The target was a bacterial aspartyl/asparaginyl beta-hydroxylase domain-containing protein.

Target sequence: IRDNAPNLMFSRLRPQTHIPPHHGMTNTRLVVHLPLIVPEGCWFRVGNDTRPWIEGQAWVFDDSILHEAMNPTAQDRVILMWDVWNP

Starting antibody Fv, numbered sequentially along each chain: VH: QVQLKESGPGLVAPSQSLSITCTVSGFSHKYYSDNWVRQPPGKGLEWLGMIKYNDKTHYNSALKSRLSISKDNSKSQVFLKMNSLHTDDTARYYCARDLFGKWSYWGQGTTLTVSS VL: DIQMTQSPASLSASVGETVTITCRASGNIGIRLAWYQQKQGKSPQLLVYYAKYLADGVPSRFSGSGSGTQYSLKINSLQPEDFGSYYCQHTYSYPYTFGGGTKLEIK

This is the structural model for those sequences.
């Protein structure tokens, strides 16, 4: 697992913060989000799929697909995140 | 396109029970909540309660002893039940689909008259 | 429970004028505030969510602002189709509550 998660980091989305729609370069990387602290109301969209982060439930997405995040709450949203090689 | 439609009895006697069905058609996101709102004639909007994607419910505190909200996902239906009706319950009843605080989809509403 | 105090209750204005409707929350609701327009006999329609974002199809003459406990809806260059009732709503905590409404009438 150590070889497949070289850039493990905490990602904090501050209160009332919107990350506008964007995408990475077309590449072979997948991004993993493992939610740690998620105030109710935060959401993440990949393409046409919008979901809440659910604490303790990891999800994986292709960084080259348009994605967007929102924390409309008064508290920080905190996730662990890293990328893995997309075969 | 997403559409919501309320259906209910129209006219009900006092002390009886109300049952309204909201039928949802079209595609929607998975993580939505469905809300019930009423509007007495000539008055403002009153939130009644909601049911979340995870089946948790929340109710208007003044009405919660008389309200029950449930759903049947296989039929794309949400149900509002209200017991012990009063004439003050006369109103237009709406369902609205809520995606993270964004209530983009409302039904046209159905009118309930509570009268002898 | 968080109460929403909306003002004015009614407002008369001419086509072309700029109007502002305000909403005050009894506690901090952050940006979890929406504005709705309701024409007589119709369902409410979302105008603004998260205090400032316009819903799809809403003309740019509408704008929302505010945070914390003070919020405003501004309508620039009022058009005939803008007359009707307006409501603010918070979705910060349960129960959700609406403001008392503002009737916007043509002068």
């Amino acid at each position: 697992i150590r070889d497949n998660a070289p850039n493990l980091m905490f990602s904090r989305l501050r209160p009332q913060t919107h990350i506008p729609p964007h995408h990475g370069m077309t590449n072979t990387r997948l991004v993993v989000h493992l939610p740690l602290i998620v105030p109710e109301g935060c959401w993440f969209r990949v393409g046409n799929d919008t979901r809440p982060w659910i604490e303790g439930q990891a999800w994986v997405f292709d960084d080259s697909i348009l994605h967007e995040a929102m924390n409309p709450t008064a508290q920080d949203r905190v996730i662990l995140m890293w990328d893995v090689w997309n075969p | 396109q997403v559409q919501l439609k309320e259906s209910g009895p129209g006219l009900v006697a006092p002390s009886q029970s109300l049952s309204i069905t909201c039928t949802v058609s079209g595609f929607s996101h998975k993580y939505y909540s469905d809300n019930w709102v009423r509007q007495p004639p000539g008055k403002g909007l009153e939130w009644l309660g909601m049911i979340k994607y995870n089946d948790k419910t929340h109710y208007n505190s003044a009405l919660k002893s008389r309200l029950s909200i449930s759903k049947d996902n296989s039929k794309s239906q949400v149900f509002l039940k209200m017991n012990s009706l009063h004439t003050d319950d006369t109103a237009r009843y709406y369902c609205a689909r809520d995606l993270f605080g964004k209530w983009s989809y409302w039904g046209q509403g159905t009118t309930l008259t509570v009268s002898s | 429970d968080i109460q929403m105090t909306q003002s004015p209750a009614s407002l008369s204005a001419s086509v072309g004028e700029t109007v502002t409707i305000t909403c005050r929350a009894s506690g901090n609701i952050g940006i979890r505030l929406a504005w709705y327009q309701q024409k007589q006999g119709k369902s409410p329609q979302l105008l603004v969510y998260y205090a400032k974002y316009l819903a799809d199809g809403v003309p740019s003459r509408f704008s929302g602002s505010g945070s914390g406990t003070q919020y405003s809806l501004k309508i620039n260059s009022l058009q005939p189709e803008d007359f009707g009732s307006y409501y603010c709503q918070h979705t910060y905590s349960y129960p959700y509550t609406f403001g008392g409404g503002t009737k916007l009438e043509i002068k």

Every structure and binding effect here came from computation, with nothing measured.

In the first step, heavy-chain p.Tyr31Asp and p.Phe100Ala with light-chain p.Tyr53Phe, placed in the starting design, shifted predicted binding unfavorably. Heavy-chain Phe100, in CDR-H3, had lain against the target's Trp43, Thr50, Arg51 and Pro52, with heavy-chain Tyr31 also covering the last two. Light-chain Tyr53 had rested on target Met70. The variant could not be placed reliably, perhaps because two rings had left the same patch. The starting design remained the reference, the best so far.

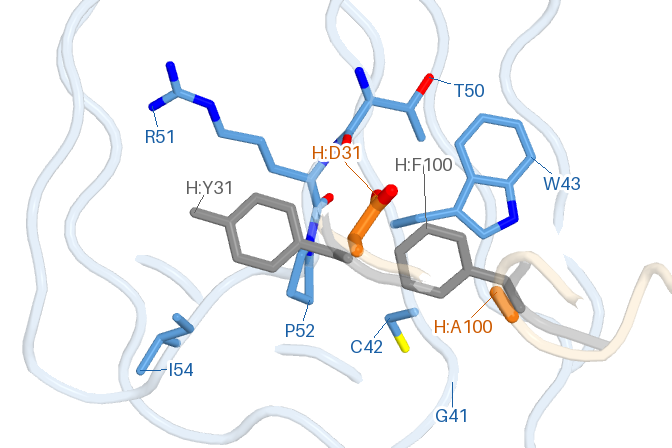
Heavy-chain p.Phe100Ala and p.Tyr31Asp are laid onto the earlier pose near Trp43, Thr50, Arg51 and Pro52, with old side chains gray, new ones orange and target residues blue. In every panel, a dashed line is a polar contact in that particular model; the discussion ignores those that don't recur across predictions.

The next variant, light-chain p.Gly30Arg, p.Tyr53Glu and p.Tyr92Asp, was a weaker predicted binder than the reference. Light-chain Gly30 and Tyr92 had only grazed the target's Gln16 and Ala74, respectively. No dependable pose emerged. Putting a carboxylate where a ring had covered the target's nonpolar Met70 was a plausible cost, but three new charges had arrived together.

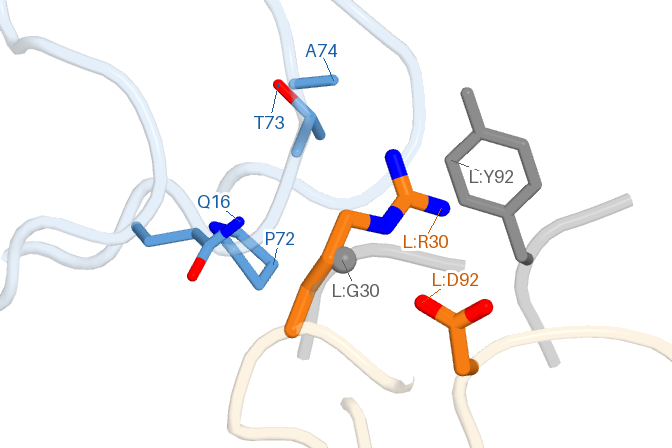
Light-chain p.Gly30Arg and p.Tyr92Asp are shown with target Gln16, Pro72, Thr73 and Ala74.

Step three combined heavy-chain p.Phe100Leu with light-chain p.Arg32Asp and p.Tyr53Ser, and predicted binding was diminished. Leucine kept the hydrophobic character of Phe100 but lacked its flat face. Aspartate reversed the charge of a residue that had leaned on target Pro72, and serine offered little to cover Met70. With the pose uncertain, the blame could not be divided.

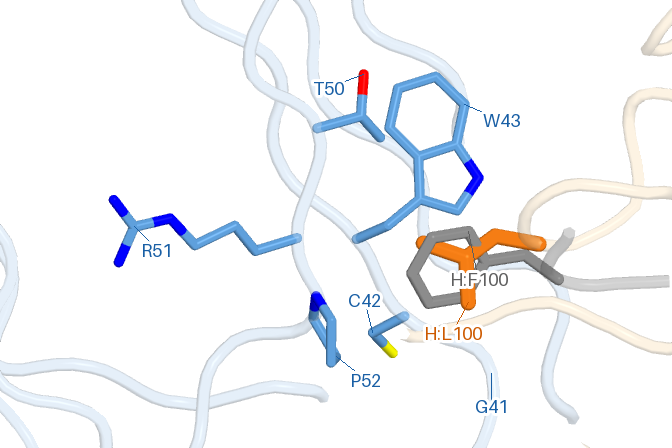
Heavy-chain p.Phe100Leu is shown with target Trp43, Thr50, Arg51 and Pro52.

When heavy-chain p.Tyr32Phe was introduced alone, the computed verdict was a large improvement. Neither ring at this CDR-H1 position held a steady contact with the target. Elsewhere, heavy-chain Tyr53 came to rest on the target's Pro52, while light-chain Tyr53 lost its packing on Met70. Removing the hydroxyl may have let the neighboring loops settle differently, an indirect effect. This variant became the reference.

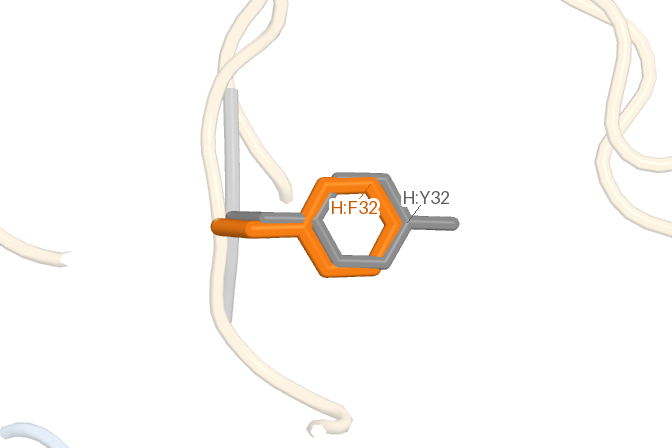
Heavy-chain p.Tyr32Phe is shown, with no target residue near enough to draw.

Heavy-chain p.Tyr53Asn with light-chain p.Ile31His and p.Tyr94Ala greatly weakened predicted binding. The step took away the ring on the target's Pro52, the aliphatic side chain against Gln16 and Pro72, and a hydrogen bond from light-chain Tyr94 to Glu40. Three separate footholds had changed at once, and the model found no convincing arrangement for the complex.

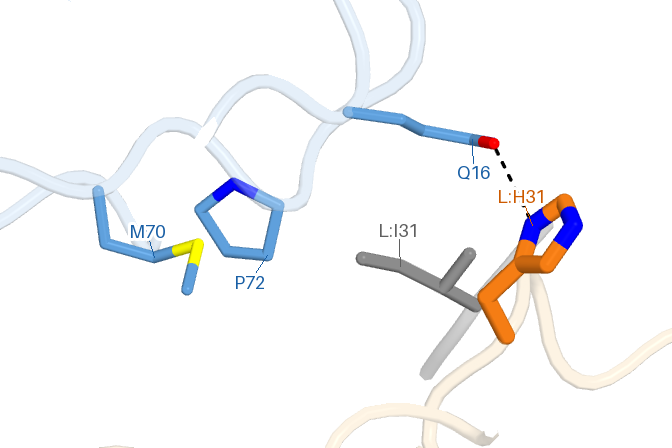
Light-chain p.Ile31His is shown with target Gln16, Met70 and Pro72.

Placed in the reference, heavy-chain p.Tyr53Asp and light-chain p.Tyr94Gln moved computed binding in the unfavorable direction. Aspartate did not keep the packing on target Pro52, and glutamine, although able to donate hydrogen bonds, did not keep the one to Glu40. A hydrogen bond that light-chain Tyr53 made to target His18 in the reference also disappeared. Both replacements were shorter than tyrosine and may simply have lacked the reach.

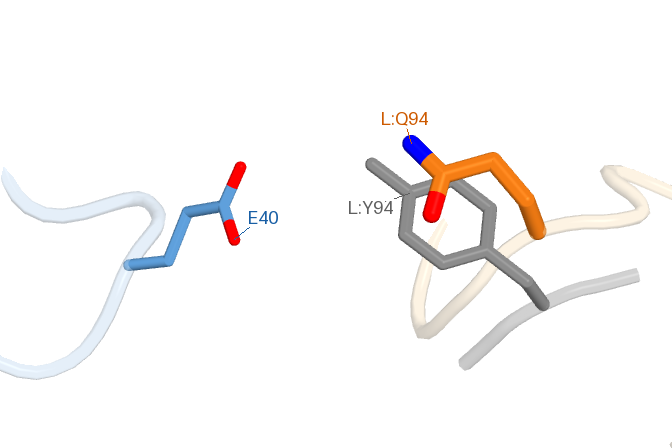
Light-chain p.Tyr94Gln is shown with target Glu40.

The heavy-chain p.Tyr53Arg variant was predicted to be a much weaker binder than the reference. This single mutation in CDR-H2 was enough to leave the pose unresolved. An aromatic face packs well against a proline ring, and a flexible, charged arginine was presumably a poor substitute on the target's Pro52.

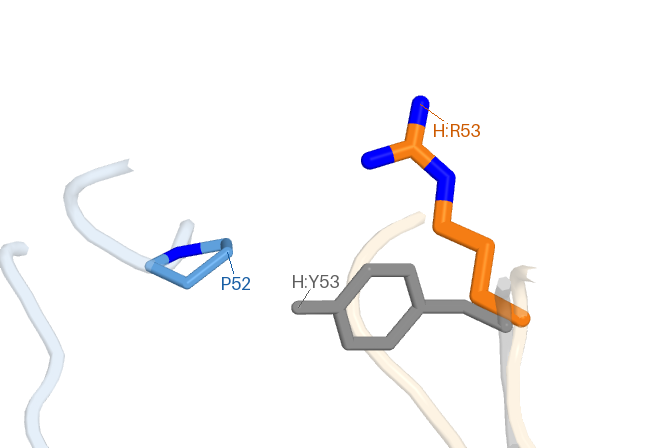
Heavy-chain p.Tyr53Arg is laid onto the earlier pose beside target Pro52.

Step eight paired the reversion heavy-chain p.Phe32Tyr with light-chain p.Arg32Ala, and modelled binding was sharply diminished. Light-chain Arg32 had packed on target Pro72 and hydrogen-bonded to the backbone of Glu40; alanine did neither. Heavy-chain residue 32 still had no steady contact, but heavy-chain Tyr53 left Pro52, consistent with that contact depending on Phe32. New packing of light-chain Tyr50 on target Trp43, and of light-chain Tyr92 on Ala74, did not compensate.

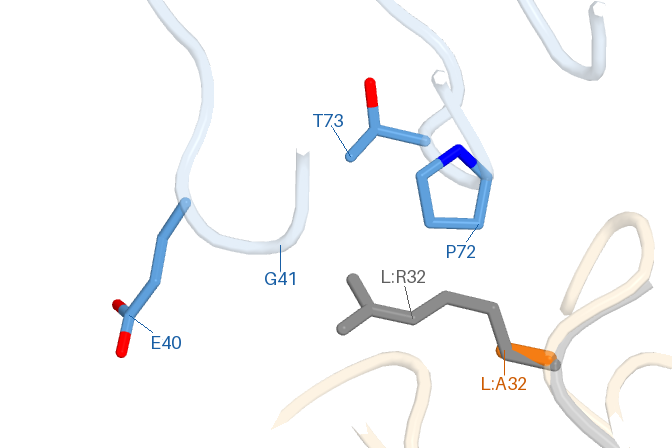
Light-chain p.Arg32Ala is shown with target Glu40, Gly41, Pro72 and Thr73.

With heavy-chain p.Tyr53Phe and light-chain p.Arg32Lys introduced, the predicted verdict was severe impairment. Both mutations were conservative, yet each gave something up. Phenylalanine only brushed the target's Pro52, and lysine kept the packing on Pro72 but lost the bond to the Glu40 backbone. A ring and a positive charge were apparently not enough; the hydroxyl, the guanidinium group or both seemed to matter.

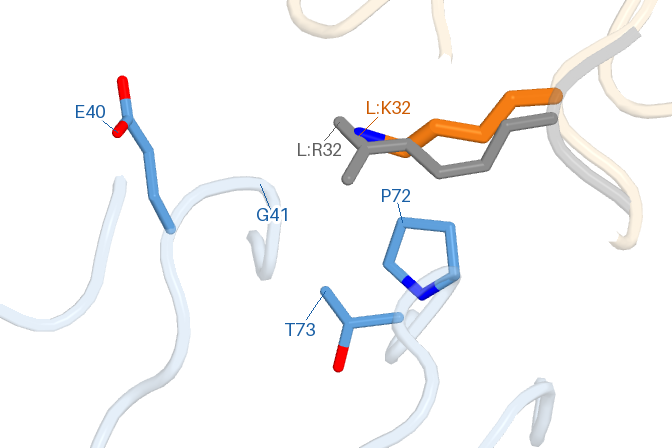
Light-chain p.Arg32Lys is shown with target Glu40, Gly41, Pro72 and Thr73.

Heavy-chain p.Tyr53Phe, now with light-chain p.Ile31Leu, weakened computed binding by a wide margin. Leucine changed only the branching of the side chain that had sat against the target's Gln16 and Pro72, yet no trustworthy pose remained. Suspicion fell on the phenylalanine shared with the previous step, though the leucine could not be cleared.

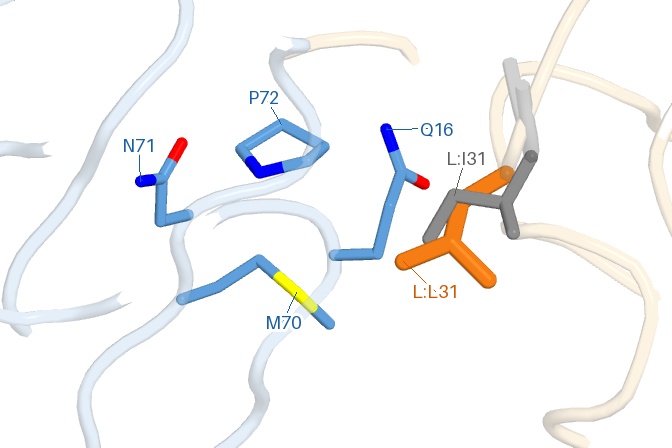
Light-chain p.Ile31Leu is shown with target Gln16, Met70, Asn71 and Pro72.

Heavy-chain p.Gly101Asn and light-chain p.Ile29Val, when placed in the reference, shifted predicted binding favorably. Neither position touched the target steadily, before or after, but light-chain Arg32 gained packing on target Thr73. Replacing glycine beside Phe100 might have restrained CDR-H3, and the smaller valine might have adjusted CDR-L1, though the contacts settled neither idea. Both mutations were carried into the new reference.

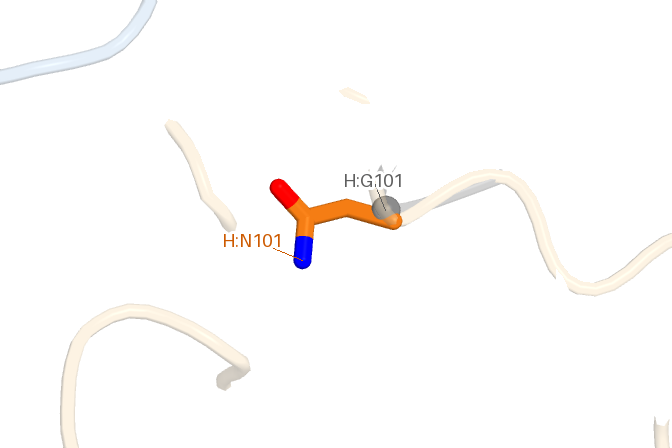
Heavy-chain p.Gly101Asn is shown, with no target residue within drawing range.

The variant carrying heavy-chain p.Tyr53Val and light-chain p.Gly30Thr was a far weaker binder than the reference in the model. Threonine packed on the target's Gln16 and Ala74, where glycine had scarcely reached Gln16. However, light-chain Ile31 lost Pro72, light-chain Arg32 lost Thr73, and the short valine lost Pro52. The added bulk in CDR-L1 may have gained its contacts at its neighbors' expense.

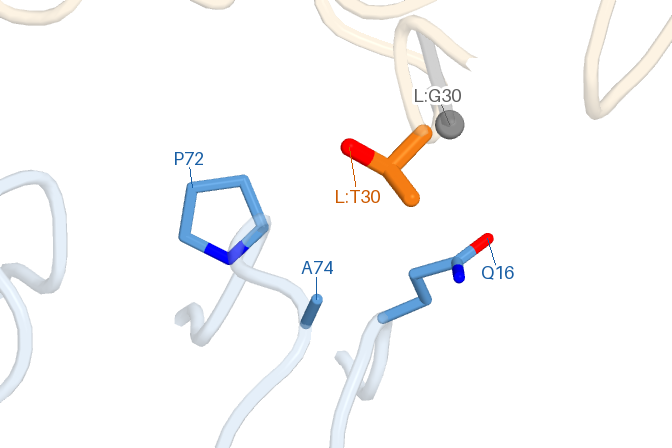
Light-chain p.Gly30Thr is shown with target Gln16, Pro72 and Ala74.

Step thirteen made only light-chain p.Arg32Asn, and predicted binding was diminished. Asparagine traded arginine's packing on the target's Pro72 and Thr73 for a hydrogen bond to the Pro72 backbone. Light-chain Ile31 exchanged Gln16 for Met70, light-chain Tyr50 lost Pro72, and heavy-chain Lys52 gained packing on Glu40. The long arginine side chain seemed to serve this target loop better than one short polar link did.

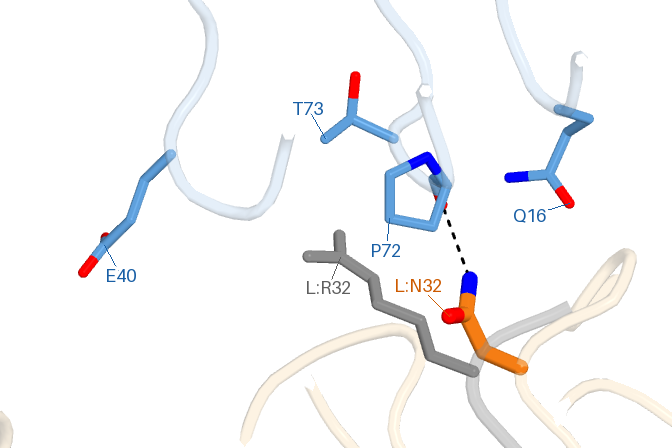
Light-chain p.Arg32Asn is shown with target Gln16, Glu40, Pro72 and Thr73.

When light-chain p.Arg32Phe and p.Tyr50Ser were introduced, the computed verdict was heavy impairment. Tyr50, in CDR-L2, had hydrogen-bonded to the target's Trp43 while packing on Met70 and Pro72. Serine retained a hydroxyl but had no ring to carry it that far, and phenylalanine at position 32 lacked arginine's flexibility and polar tip. Either could have accounted for the failure to find a reliable pose.

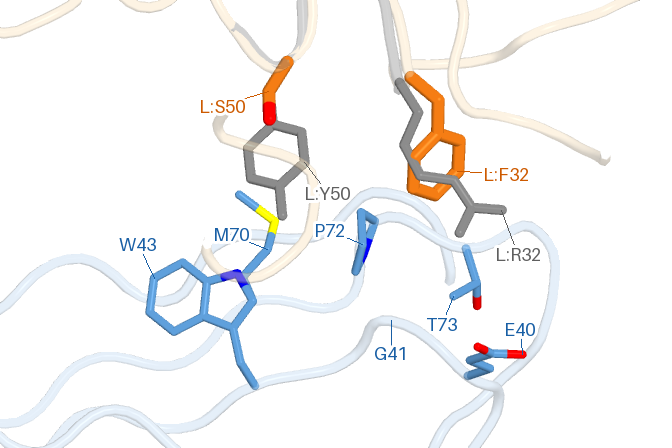
Light-chain p.Arg32Phe and p.Tyr50Ser are laid onto the earlier pose near target Glu40, Trp43, Met70, Pro72 and Thr73.

Heavy-chain p.Phe100Gln with light-chain p.Tyr50Arg substantially weakened predicted binding. These were the two binder rings that met the target's Trp43, one by packing and the other by a hydrogen bond. Flexible polar side chains probably made poor covers for that largely nonpolar surface, and the complex could not be modelled with confidence.

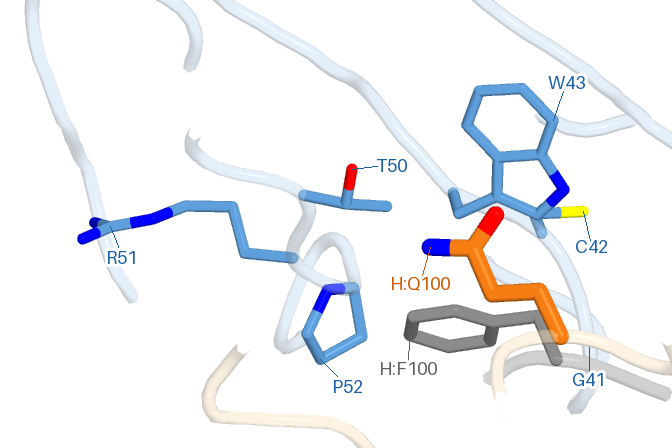
Heavy-chain p.Phe100Gln is laid onto the earlier pose near target Trp43, Thr50, Arg51 and Pro52.

Placed in the reference, heavy-chain p.Phe100Met with light-chain p.Ile31Asp and p.Tyr92Gln shifted predicted binding strongly for the worse. Light-chain Ile31 had packed on the target's Gln16 and Pro72, with its backbone hydrogen-bonded to Gln16, whereas Tyr92 had only skimmed Ala74. Aspartate put a charge into that packing site, and methionine, like leucine earlier, offered Trp43 no aromatic partner. These remained conjectures, since the pose was again indeterminate.

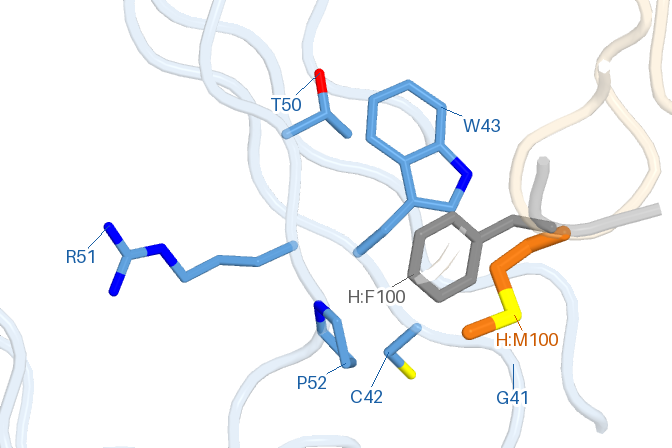
Heavy-chain p.Phe100Met is shown with target Trp43, Thr50, Arg51 and Pro52.

The variant with heavy-chain p.Thr57Glu and light-chain p.Tyr53Phe and p.Tyr94Arg was a stronger predicted binder than the reference. Light-chain Tyr94, in CDR-L3, had by then only a marginal contact with the target's Glu40, and arginine formed a salt bridge there. Light-chain Phe53 gave up the hydrogen bond to target His18 but still packed on His18 and Met70. Heavy-chain residue 57 made no steady contact in either form. The salt bridge was the likeliest explanation, though it was not tested alone, and all three mutations were kept.

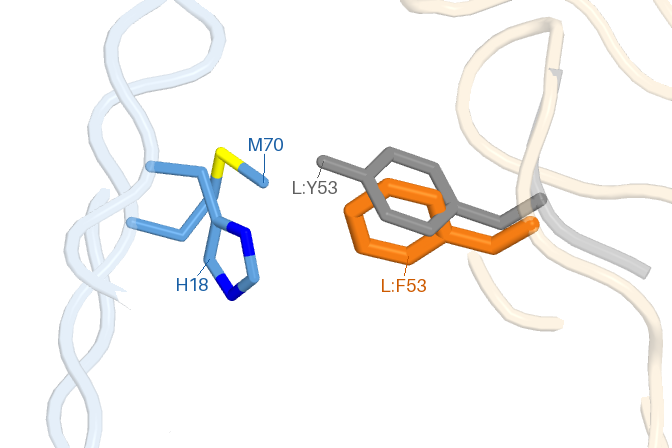
Light-chain p.Tyr53Phe is shown with target His18 and Met70.

That variant was the best overall. It carried heavy-chain p.Tyr32Phe, p.Thr57Glu and p.Gly101Asn, and light-chain p.Ile29Val, p.Tyr53Phe and p.Tyr94Arg. Its predicted binding was far better than that of the starting design, with an interface modelled at moderate confidence.

Final sequence: VH: QVQLKESGPGLVAPSQSLSITCTVSGFSHKYFSDNWVRQPPGKGLEWLGMIKYNDKEHYNSALKSRLSISKDNSKSQVFLKMNSLHTDDTARYYCARDLFNKWSYWGQGTTLTVSS VL: DIQMTQSPASLSASVGETVTITCRASGNVGIRLAWYQQKQGKSPQLLVYYAKFLADGVPSRFSGSGSGTQYSLKINSLQPEDFGSYYCQHTYSRPYTFGGGTKLEIK

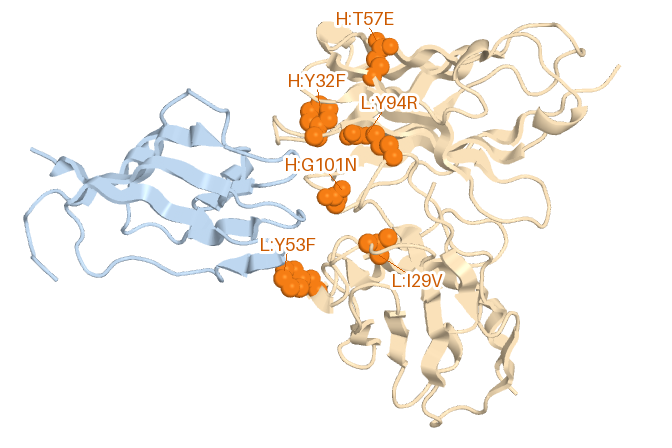
The whole final complex is shown with the target pale blue, the binder pale orange and the side chains that differ from the start as orange spheres.

Taken together, the predictions favored aromatic cover for the target's Trp43, Thr50, Arg51 and Pro52. Heavy-chain Phe100 spanned all four, Tyr31 lay on Arg51 and Pro52, and Tyr53 on Pro52. Every variant that replaced one of these rings fared worse, although only heavy-chain Tyr53 was changed alone.

Around the target's Met70 and Pro72, the predictions favored close packing by the light chain: branched, nonpolar Ile31, the long Arg32 reaching to Thr73, and Tyr50, whose ring packed while it also hydrogen-bonded to Trp43. Light-chain position 53 appeared to need a ring against His18 and Met70, but could spare its hydroxyl. The target's Glu40 was best met by positive charge, with salt bridges from heavy-chain Lys52 and light-chain Arg94.

Small changes behind the contact surface were also favored, most clearly phenylalanine at heavy-chain position 32. What the predictions argued against was shrinking the contact rings or swapping them for flexible or charged side chains, replacing light-chain Arg32 or Ile31, and, less certainly, adding bulk at light-chain Gly30.